Researcher: The target is a DUF2147 domain-containing protein from Rhodobacterales.

Target sequence: MMTDQISGKGATLRRVLGGCLLAVMAGQAGAAEPVVGTWASPPDRKGQTGHVVIRDCGGAYCGRLERAFDPEGQEIVTKAVGEMVLRGMEPAAGGAYQGQVYVPLLDKVVAAKVEVQGDQLEVRGCAGIICNSQTWRRVH

Starting minibinder: QEEEEEEEEELKRLTKIVAEGFKEIPFGYMFYDDDDDDDDDDDEERRLRRFKEAFLRYLRLIKNQ

Predicted structure:
């Protein structure tokens, strides 16, 4: 009966479909990972903001600065637009992610940790013992 | 021993400069464009240059330890 699921009746077909179906059913739904999405940074010293898109990058997460805006909200292009500003973000304890953040002013990466809190992303960058953090907000 | 103490003193000085500048310059000017700084007054440009130089020196020191 169908309570044995579809696999109970077609042993030969189950053998083939079981392997392929499991691989195919592992869909990449964004809802499965809250860190994925578009996040807006707060204004920098010049009042500029940006949209960073975080996605799965083959075993880790990465974030690319896709768009930047001036204080009046007009889209601008800076040297940093197009850069992978979050790099190698791997799962860590407590549902956070750890990796690196690129700092355009310095042309350097520093240690980074991010943590999702609903529609907020806490982004912390550290160089040795000096840390600073920002709260990015989900755009979607 | 004495080399470690001298380096520790330099690191303390740089840490203070960097920590103060880091609070005023949120999270590294993530979208900052150096070419646009020439429109600011000379005092702001010098301040950013000093901070950048101190930060890069600080990063070098903490990697050597």
């Amino acid at each position: 009966m169908m309570t044995d699921q579809i696999s109970g009746k077609g042993a030969t077909l189950r053998r083939v479909l079981g392997g392929c179906l499991l691989a195919v059913m592992a869909g990449q739904a964004g809802a499965a990972e809250p860190v994925v999405g578009t996040w807006a940074s707060p204004p920098d010293r010049k009042g500029q903001t940006g949209h960073v898109v975080i996605r799965d990058c083959g075993g880790a997460y990465c974030g690319r600065l896709e768009r930047a805006f001036d204080p009046e909200g007009q889209e601008i292009v800076t040297k940093a637009v197009g850069e992978m500003v979050l790099r190698g973000m791997e799962p860590a304890a407590g549902g956070a992610y750890q990796g690196q953040v690129y700092v355009p002013l310095l042309d350097k990466v520093v240690a980074a940790k991010v943590e999702v809190q609903g529609d907020q992303l806490e982004v912390r960058g550290c160089a040795g013992i000096i840390c600073n953090s920002q709260t990015w907000r989900r755009v979607h | 021993q004495e080399e470690e103490e001298e380096e520790e003193e330099e690191l303390k000085r740089l840490t203070k400069i960097v920590a103060e500048g880091f609070k005023e310059i949120p999270f590294g000017y993530m979208f900052y464009d150096d070419d646009d700084d020439d429109d600011d007054d000379d005092d702001e440009e010098r301040r950013l240059r000093r901070f950048k130089e101190a930060f890069l020196r600080y990063l070098r020191l903490i990697k050597n330890q």

Modeller: The structures and binding outcomes here are all predictions, with no experimental data behind them.

Researcher: Is F27N with Y29M in the binder affinity-enhancing, affinity-reducing or affinity-neutral?

Modeller: Predicted affinity-neutral, so the starting design stays. In helix 1, F27 touches target V101, V123 and Q134, whereas N27 hydrogen-bonds to target S41, Q134 and the P42 backbone. Y29M, in the loop, gives up a hydrogen bond to target R45. The pose shifts, and the new polar contacts may offset the losses.

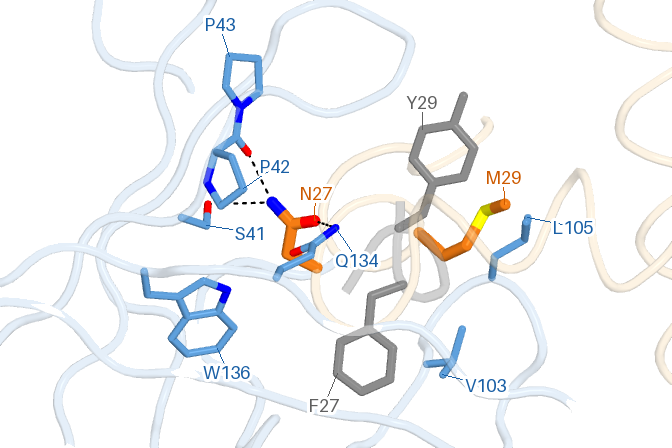
F27N and Y29M near target S41, P42 and Q134, with the old binder laid onto the new pose, old side chains gray, new ones orange and target residues blue. The close-ups each come from a single predicted structure, whose polar contacts are dashed; the text goes by what most predictions agree on, which may be fewer bonds.

Researcher: What would you expect from E44D with I62Y?

Modeller: Expect roughly unchanged binding, so neither is kept. Shortening binder E44 removes its salt bridge to target R45. Further along helix 2, the larger Y62 rests against target G128 and I129 instead of A127.

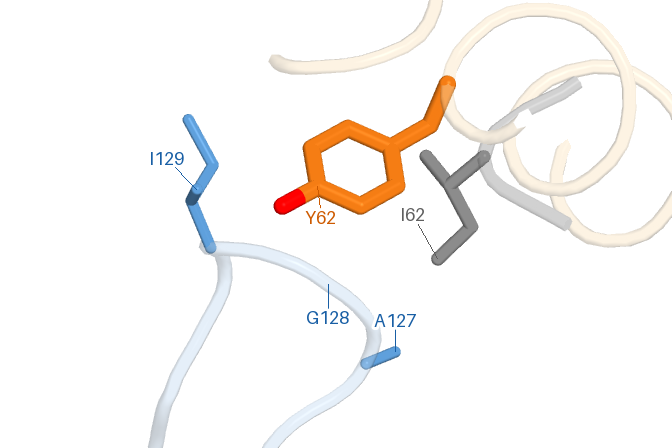
I62Y beside target A127, G128 and I129.

Researcher: Does the D33N, E44G design bind more tightly than the starting one?

Modeller: No, predicted binding is essentially unchanged. Binder residue 33 moves from target K79 to T78, and G44 cannot form the salt bridge to target R45. That bridge again looks dispensable, and the starting design stays.

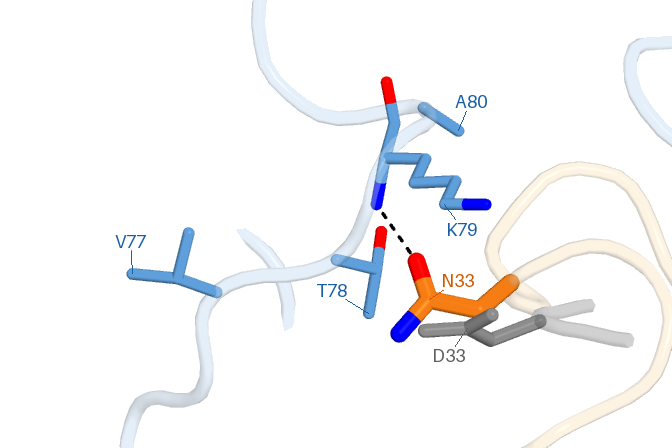
D33N beside target T78 and K79.

Researcher: Is Y29F with E44A expected to keep, gain or lose binding?

Modeller: It is predicted to keep it, and neither is adopted. Without its hydroxyl, binder residue 29 leaves target R45 and L105 for the hydrophobic V85 and W136, perhaps an even trade. Binder A44 only grazes target R45.

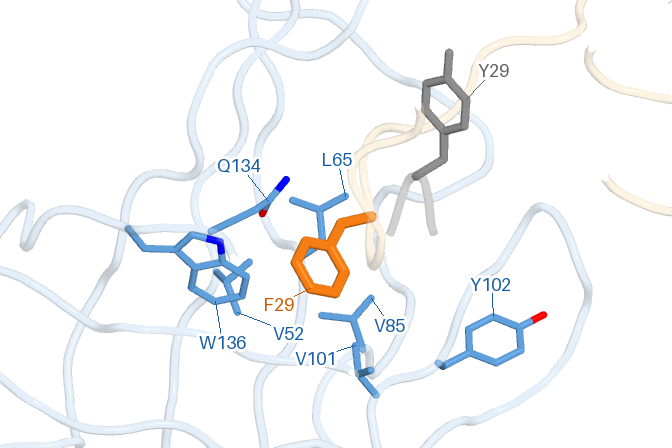
Y29F near target V85 and W136, with the old binder laid onto the new pose.

Researcher: How would you categorise P26L with I62L?

Modeller: Affinity-enhancing in the prediction, making this the best design so far. P26 only skims the target, while L26 settles against target G125, and binder F22 gains target G125, C126 and A127. L62 has less contact with target A127 than I62 has. Leucine at 26 may cover the strand better and suit helix 1 better than proline, though the two mutations are not separated.

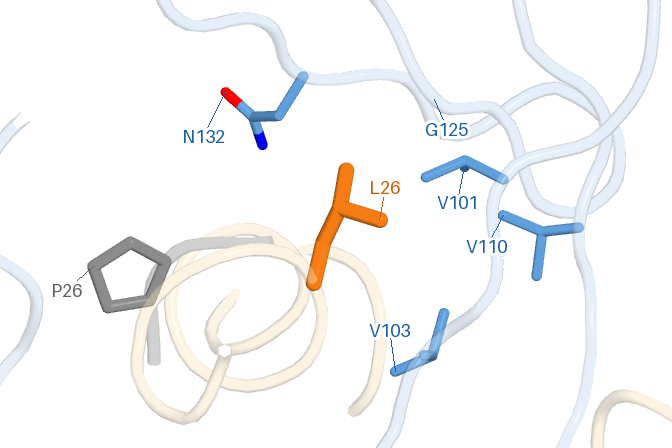
P26L near target G125 and N132, with the old binder laid onto the new pose.

Researcher: What should I expect on adding I25V and D40V?

Modeller: Expect stronger binding, probably, and both carry forward. The smaller V25 keeps helix 1 against target L105 and L106, while loop residue 40 goes from no stable contact to brushing target R45. Binder F22 gains target V110, and the binder's K23 backbone hydrogen-bonds to target N132. The helix may simply seat better.

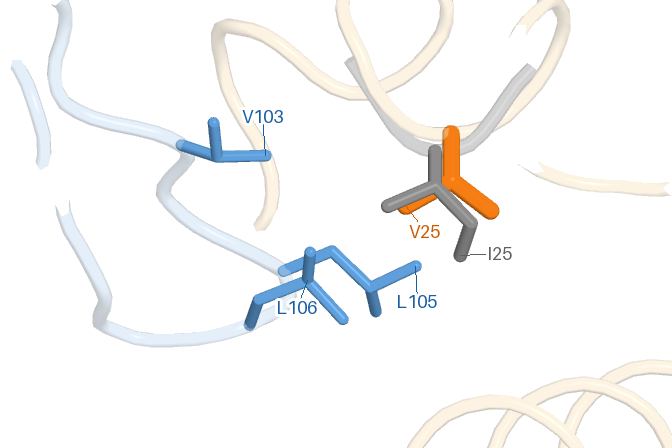
I25V beside target V103, L105 and L106.

Researcher: Does D34A with D35R bind more tightly than the best design so far?

Modeller: No, modelled binding is essentially unchanged, and neither is kept. A34 loses a salt bridge to target K79, and R35 puts a positive charge near that lysine. Both look unfavourable, so charge pairing here may count for little.

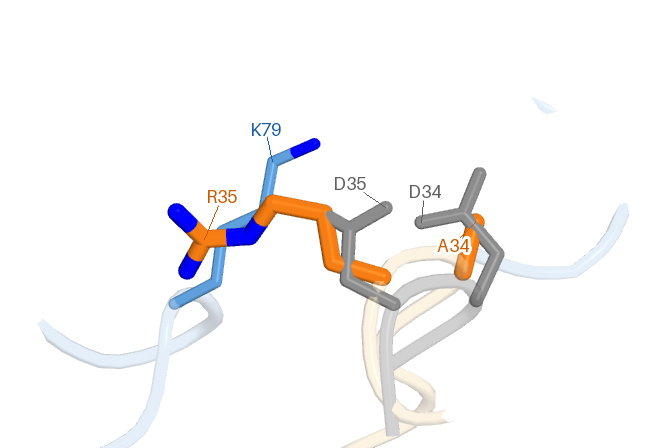
D34A and D35R beside target K79.

Researcher: Would L26E with F27Y keep, gain or lose binding?

Modeller: It is predicted to lose a great deal, so both are dropped. Binder residue 26 leaves target G125 and N132 for target D44, and the pose shifts. Y27 gains hydrogen bonds to the target's G125 and N132 backbone, but binder F22 loses target V110, C126 and A127. A charged side chain may be a poor fit where leucine lies against the strands.

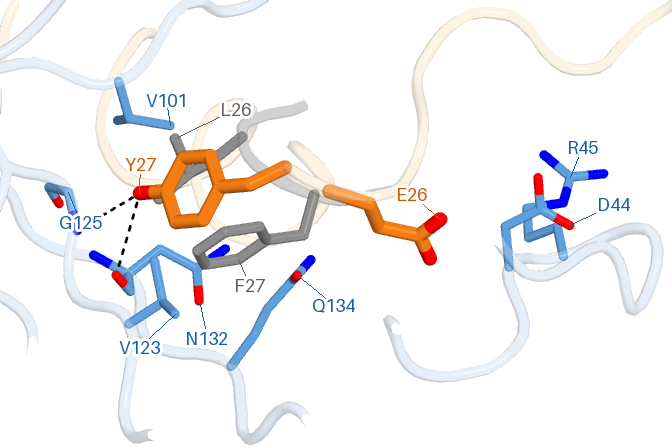
L26E and F27Y among target D44, G125, N132 and Q134.

Researcher: Which category fits F27Y with F31Y?

Modeller: Affinity-reducing, as computed, and neither is kept. Y27 loses target V123 and hydrogen-bonds to the target's N132 backbone. Y31 stays in the site around target T49 and L65, bonding to S41 and the G50 backbone but losing A68. The new bonds may not repay the cost of stripping water from the hydroxyls.

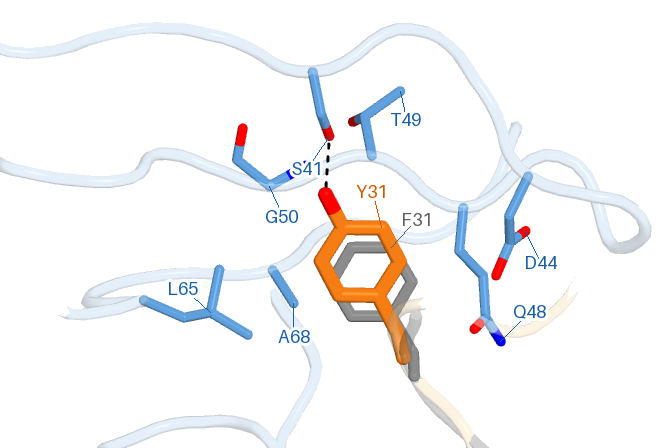
F31Y among target S41, G50, L65 and A68.

Researcher: What would you expect from D36N with A54L?

Modeller: Expect stronger binding, so this becomes the best design so far. Neither position holds a lasting target contact before or after, so direct contacts do not explain it. Elsewhere, binder T15 and K23 gain target I129 and I130 respectively, and the binder's F31 backbone bonds to target T78. The effect may be indirect.

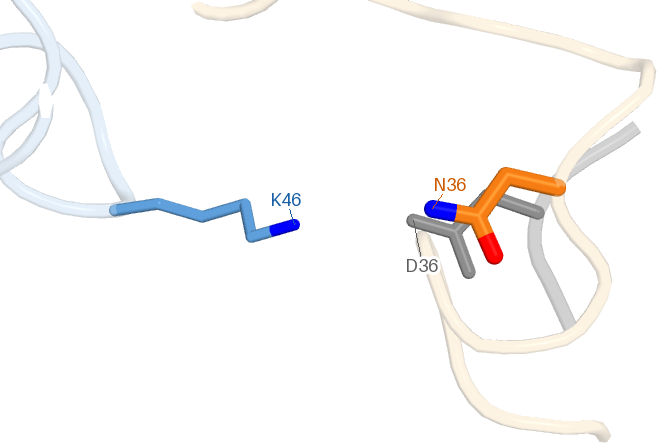
D36N with target K46.

Researcher: Does adding G21N and R46E tighten binding?

Modeller: No, predicted binding is weaker, and both are discarded. Neither helical position engages the target in either design, leaving the cause unclear. Binder T15, F22 and K23 do lose target I129, V110 and I130 respectively, which suggests that helix 1 sits differently.

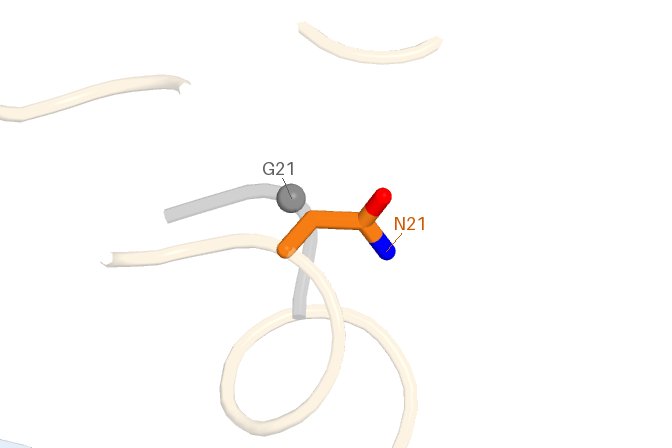
G21N, with no target residue close enough to be drawn.

Researcher: Is F27N with M30T likely to keep, gain or lose binding?

Modeller: A large loss is predicted, and neither is kept. N27 trades the ring's contacts with target V123, S133 and Q134 for a hydrogen bond to N132. Binder residue 30 leaves target S41 and bonds to Q134. Small polar groups may not replace the lost packing here, although the earlier design with F27N, in a shifted pose, holds level.

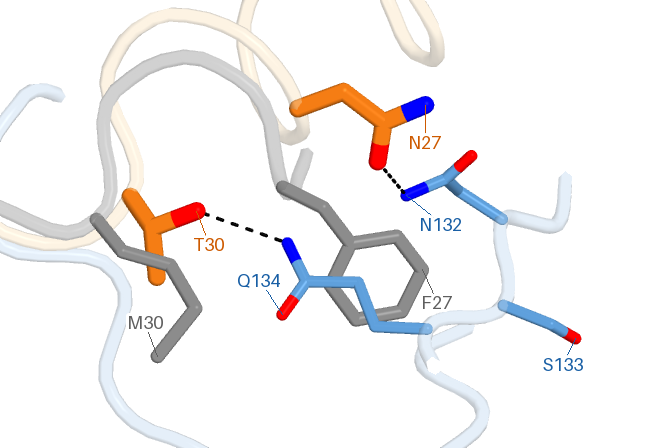
F27N and M30T near target N132, S133 and Q134, with the old binder laid onto the new pose.

Researcher: How would you categorise F31Y with E44D?

Modeller: Predicted affinity-reducing, so both are dropped. Y31 retains the phenylalanine's contacts and adds hydrogen bonds to target S41 and G50, while binder D44 loses the bridge to target R45. Since E44D appears earlier in a neutral design, the hydroxyl is the likelier cause.

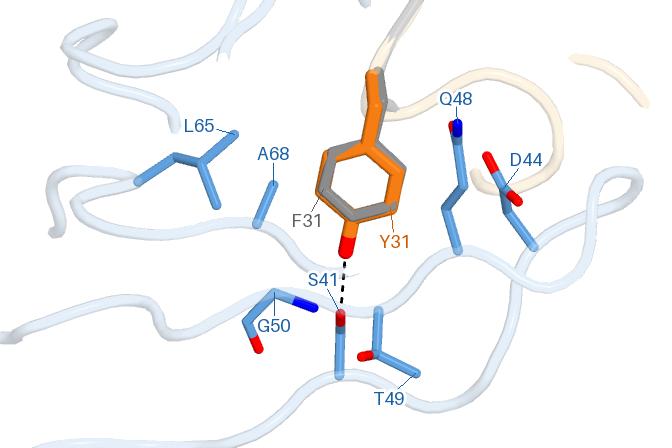
F31Y among target S41, T49, G50 and L65.

Researcher: What should I expect from R13E with F51R?

Modeller: Expect much weaker binding, so neither is kept. Binder residue 13 has no stable target contact either way. In helix 2, F51 lies against target L106, and R51 loses that contact, plausibly because a charged group is a poor partner for leucine. Binder F22 also loses target V110 and G125.

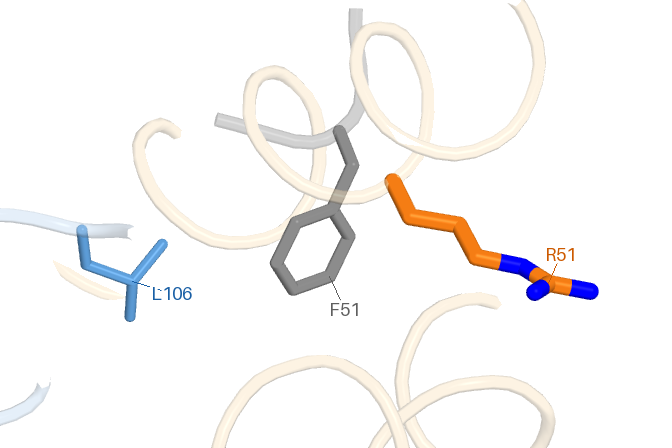
F51R beside target L106.

Researcher: Does D34E with F55H bind more tightly than the best design so far?

Modeller: No, computed binding is far weaker, and both are dropped. E34 preserves the salt bridge to target K79. In helix 2, F55 spans target L106 and A127, whereas the smaller, more polar H55 reaches only L106. That lost hydrophobic coverage is the more plausible cause.

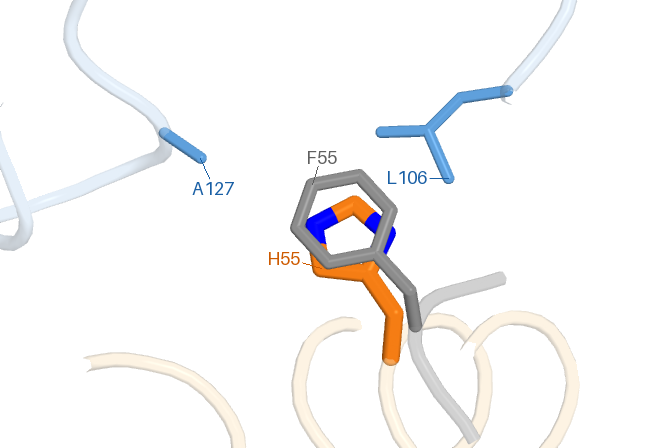
F55H beside target L106 and A127.

Researcher: Would L48I with F51R keep, gain or lose binding?

Modeller: It is predicted to lose binding, so neither is adopted. Binder L48 rests on target L105, which I48 hardly reaches, and R51 again gives up target L106. Both designs carrying F51R fall behind, suggesting that these leucines need a hydrophobic partner.

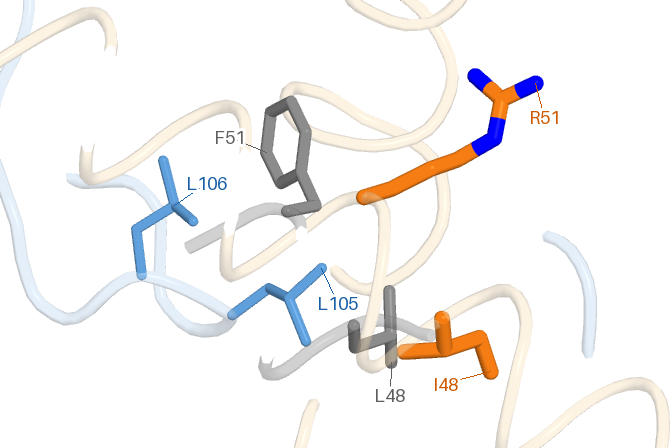
L48I and F51R beside target L105 and L106.

Researcher: Which category fits F22L with G28Q?

Modeller: Affinity-reducing in the prediction, and both are discarded. F22 spreads across target V110, G125, C126, A127 and I130, while L22 meets only I130 and C131. Q28 touches target D44 and, like G28, hydrogen-bonds with target R45. Leucine probably lacks the ring's breadth.

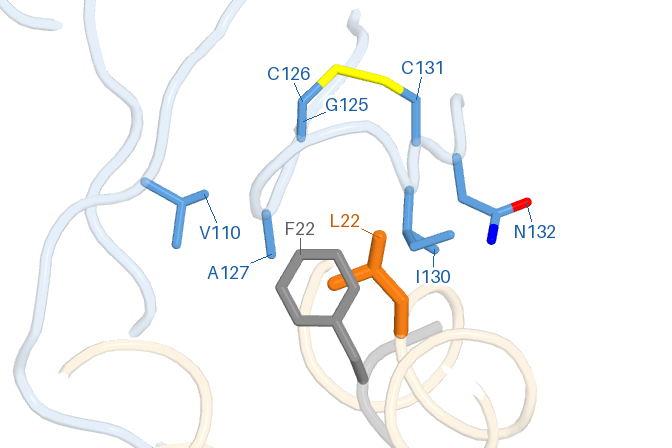
F22L among target V110, G125, A127, I130 and C131.

Researcher: What would you expect from L26P with N36D?

Modeller: Expect much weaker binding, so L26 and N36 stay. Proline loses target G125 and only grazes N132, while binder F22 loses target V110. Binder residue 36 has no lasting contact in either form. This fits a preference for leucine at 26, though the added loop charge could contribute.

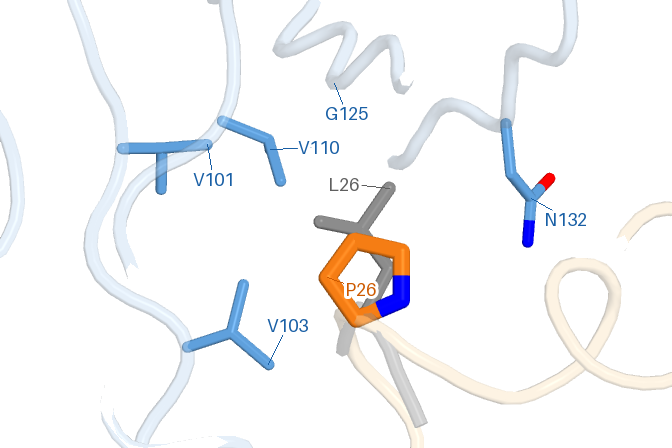
L26P near target V103, G125 and N132.

Researcher: Does E4K with D33N bind more tightly?

Modeller: No, predicted binding is essentially unchanged, and neither is kept. Binder residue 4 stays out of the interface. D33 touches target T78 and bonds to the K79 backbone, whereas N33 merely brushes them. Salt bridges from binder D35 and E44 also go, apparently at little cost.

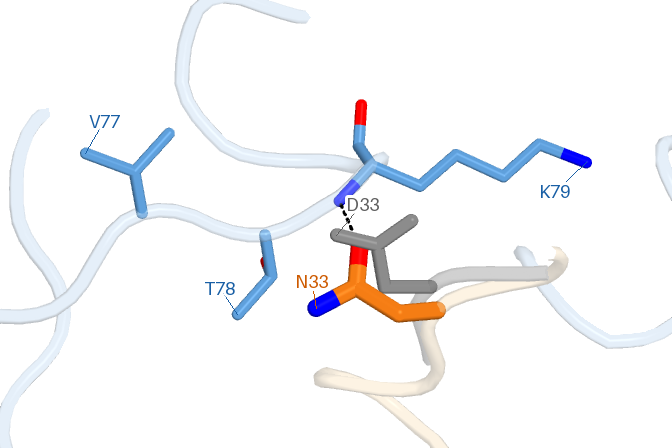
D33N beside target V77, T78 and K79.

Researcher: Which design is best overall?

Modeller: The one carrying I25V, P26L, D36N, D40V, A54L and I62L. It is predicted to bind far better than the start, with a confidently modelled interface.

Final sequence: QEEEEEEEEELKRLTKIVAEGFKEVLFGYMFYDDDNDDDVDDDEERRLRRFKELFLRYLRLLKNQ

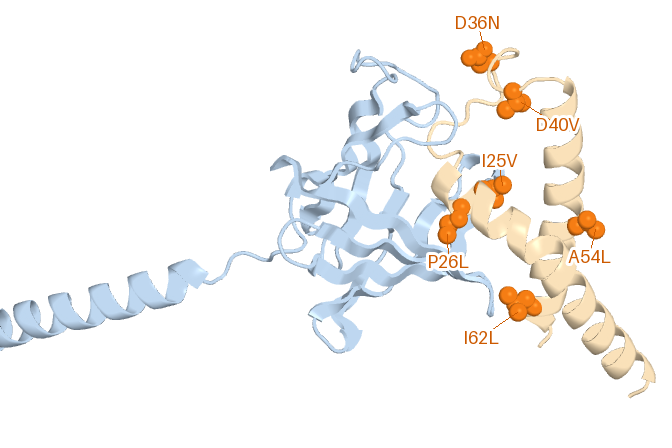
The final complex, with the target pale blue, the binder pale orange and side chains that differ from the start as orange spheres.

Researcher: What does this target want from a binder?

Modeller: The predictions favour broad hydrophobic coverage, though the paired mutations make each position's role an inference. In helix 1, that means aromatic F22 across target V110 and G125 to A127, leucine at 26 against target G125, and F27 against target V123 and Q134. In the loop, F31 suits the site around target G50 and L65. Aliphatic V25 and L48 and aromatic F51 and F55 on the binder cover target L105 and L106.

They disfavour proline or glutamate at binder position 26, leucine at 22, tyrosine at 27 or 31, and charged or polar replacements at 51 and 55. Salt bridges to target R45 and K79 appear expendable, and extra hydrogen bonds are no dependable substitute for close nonpolar contact.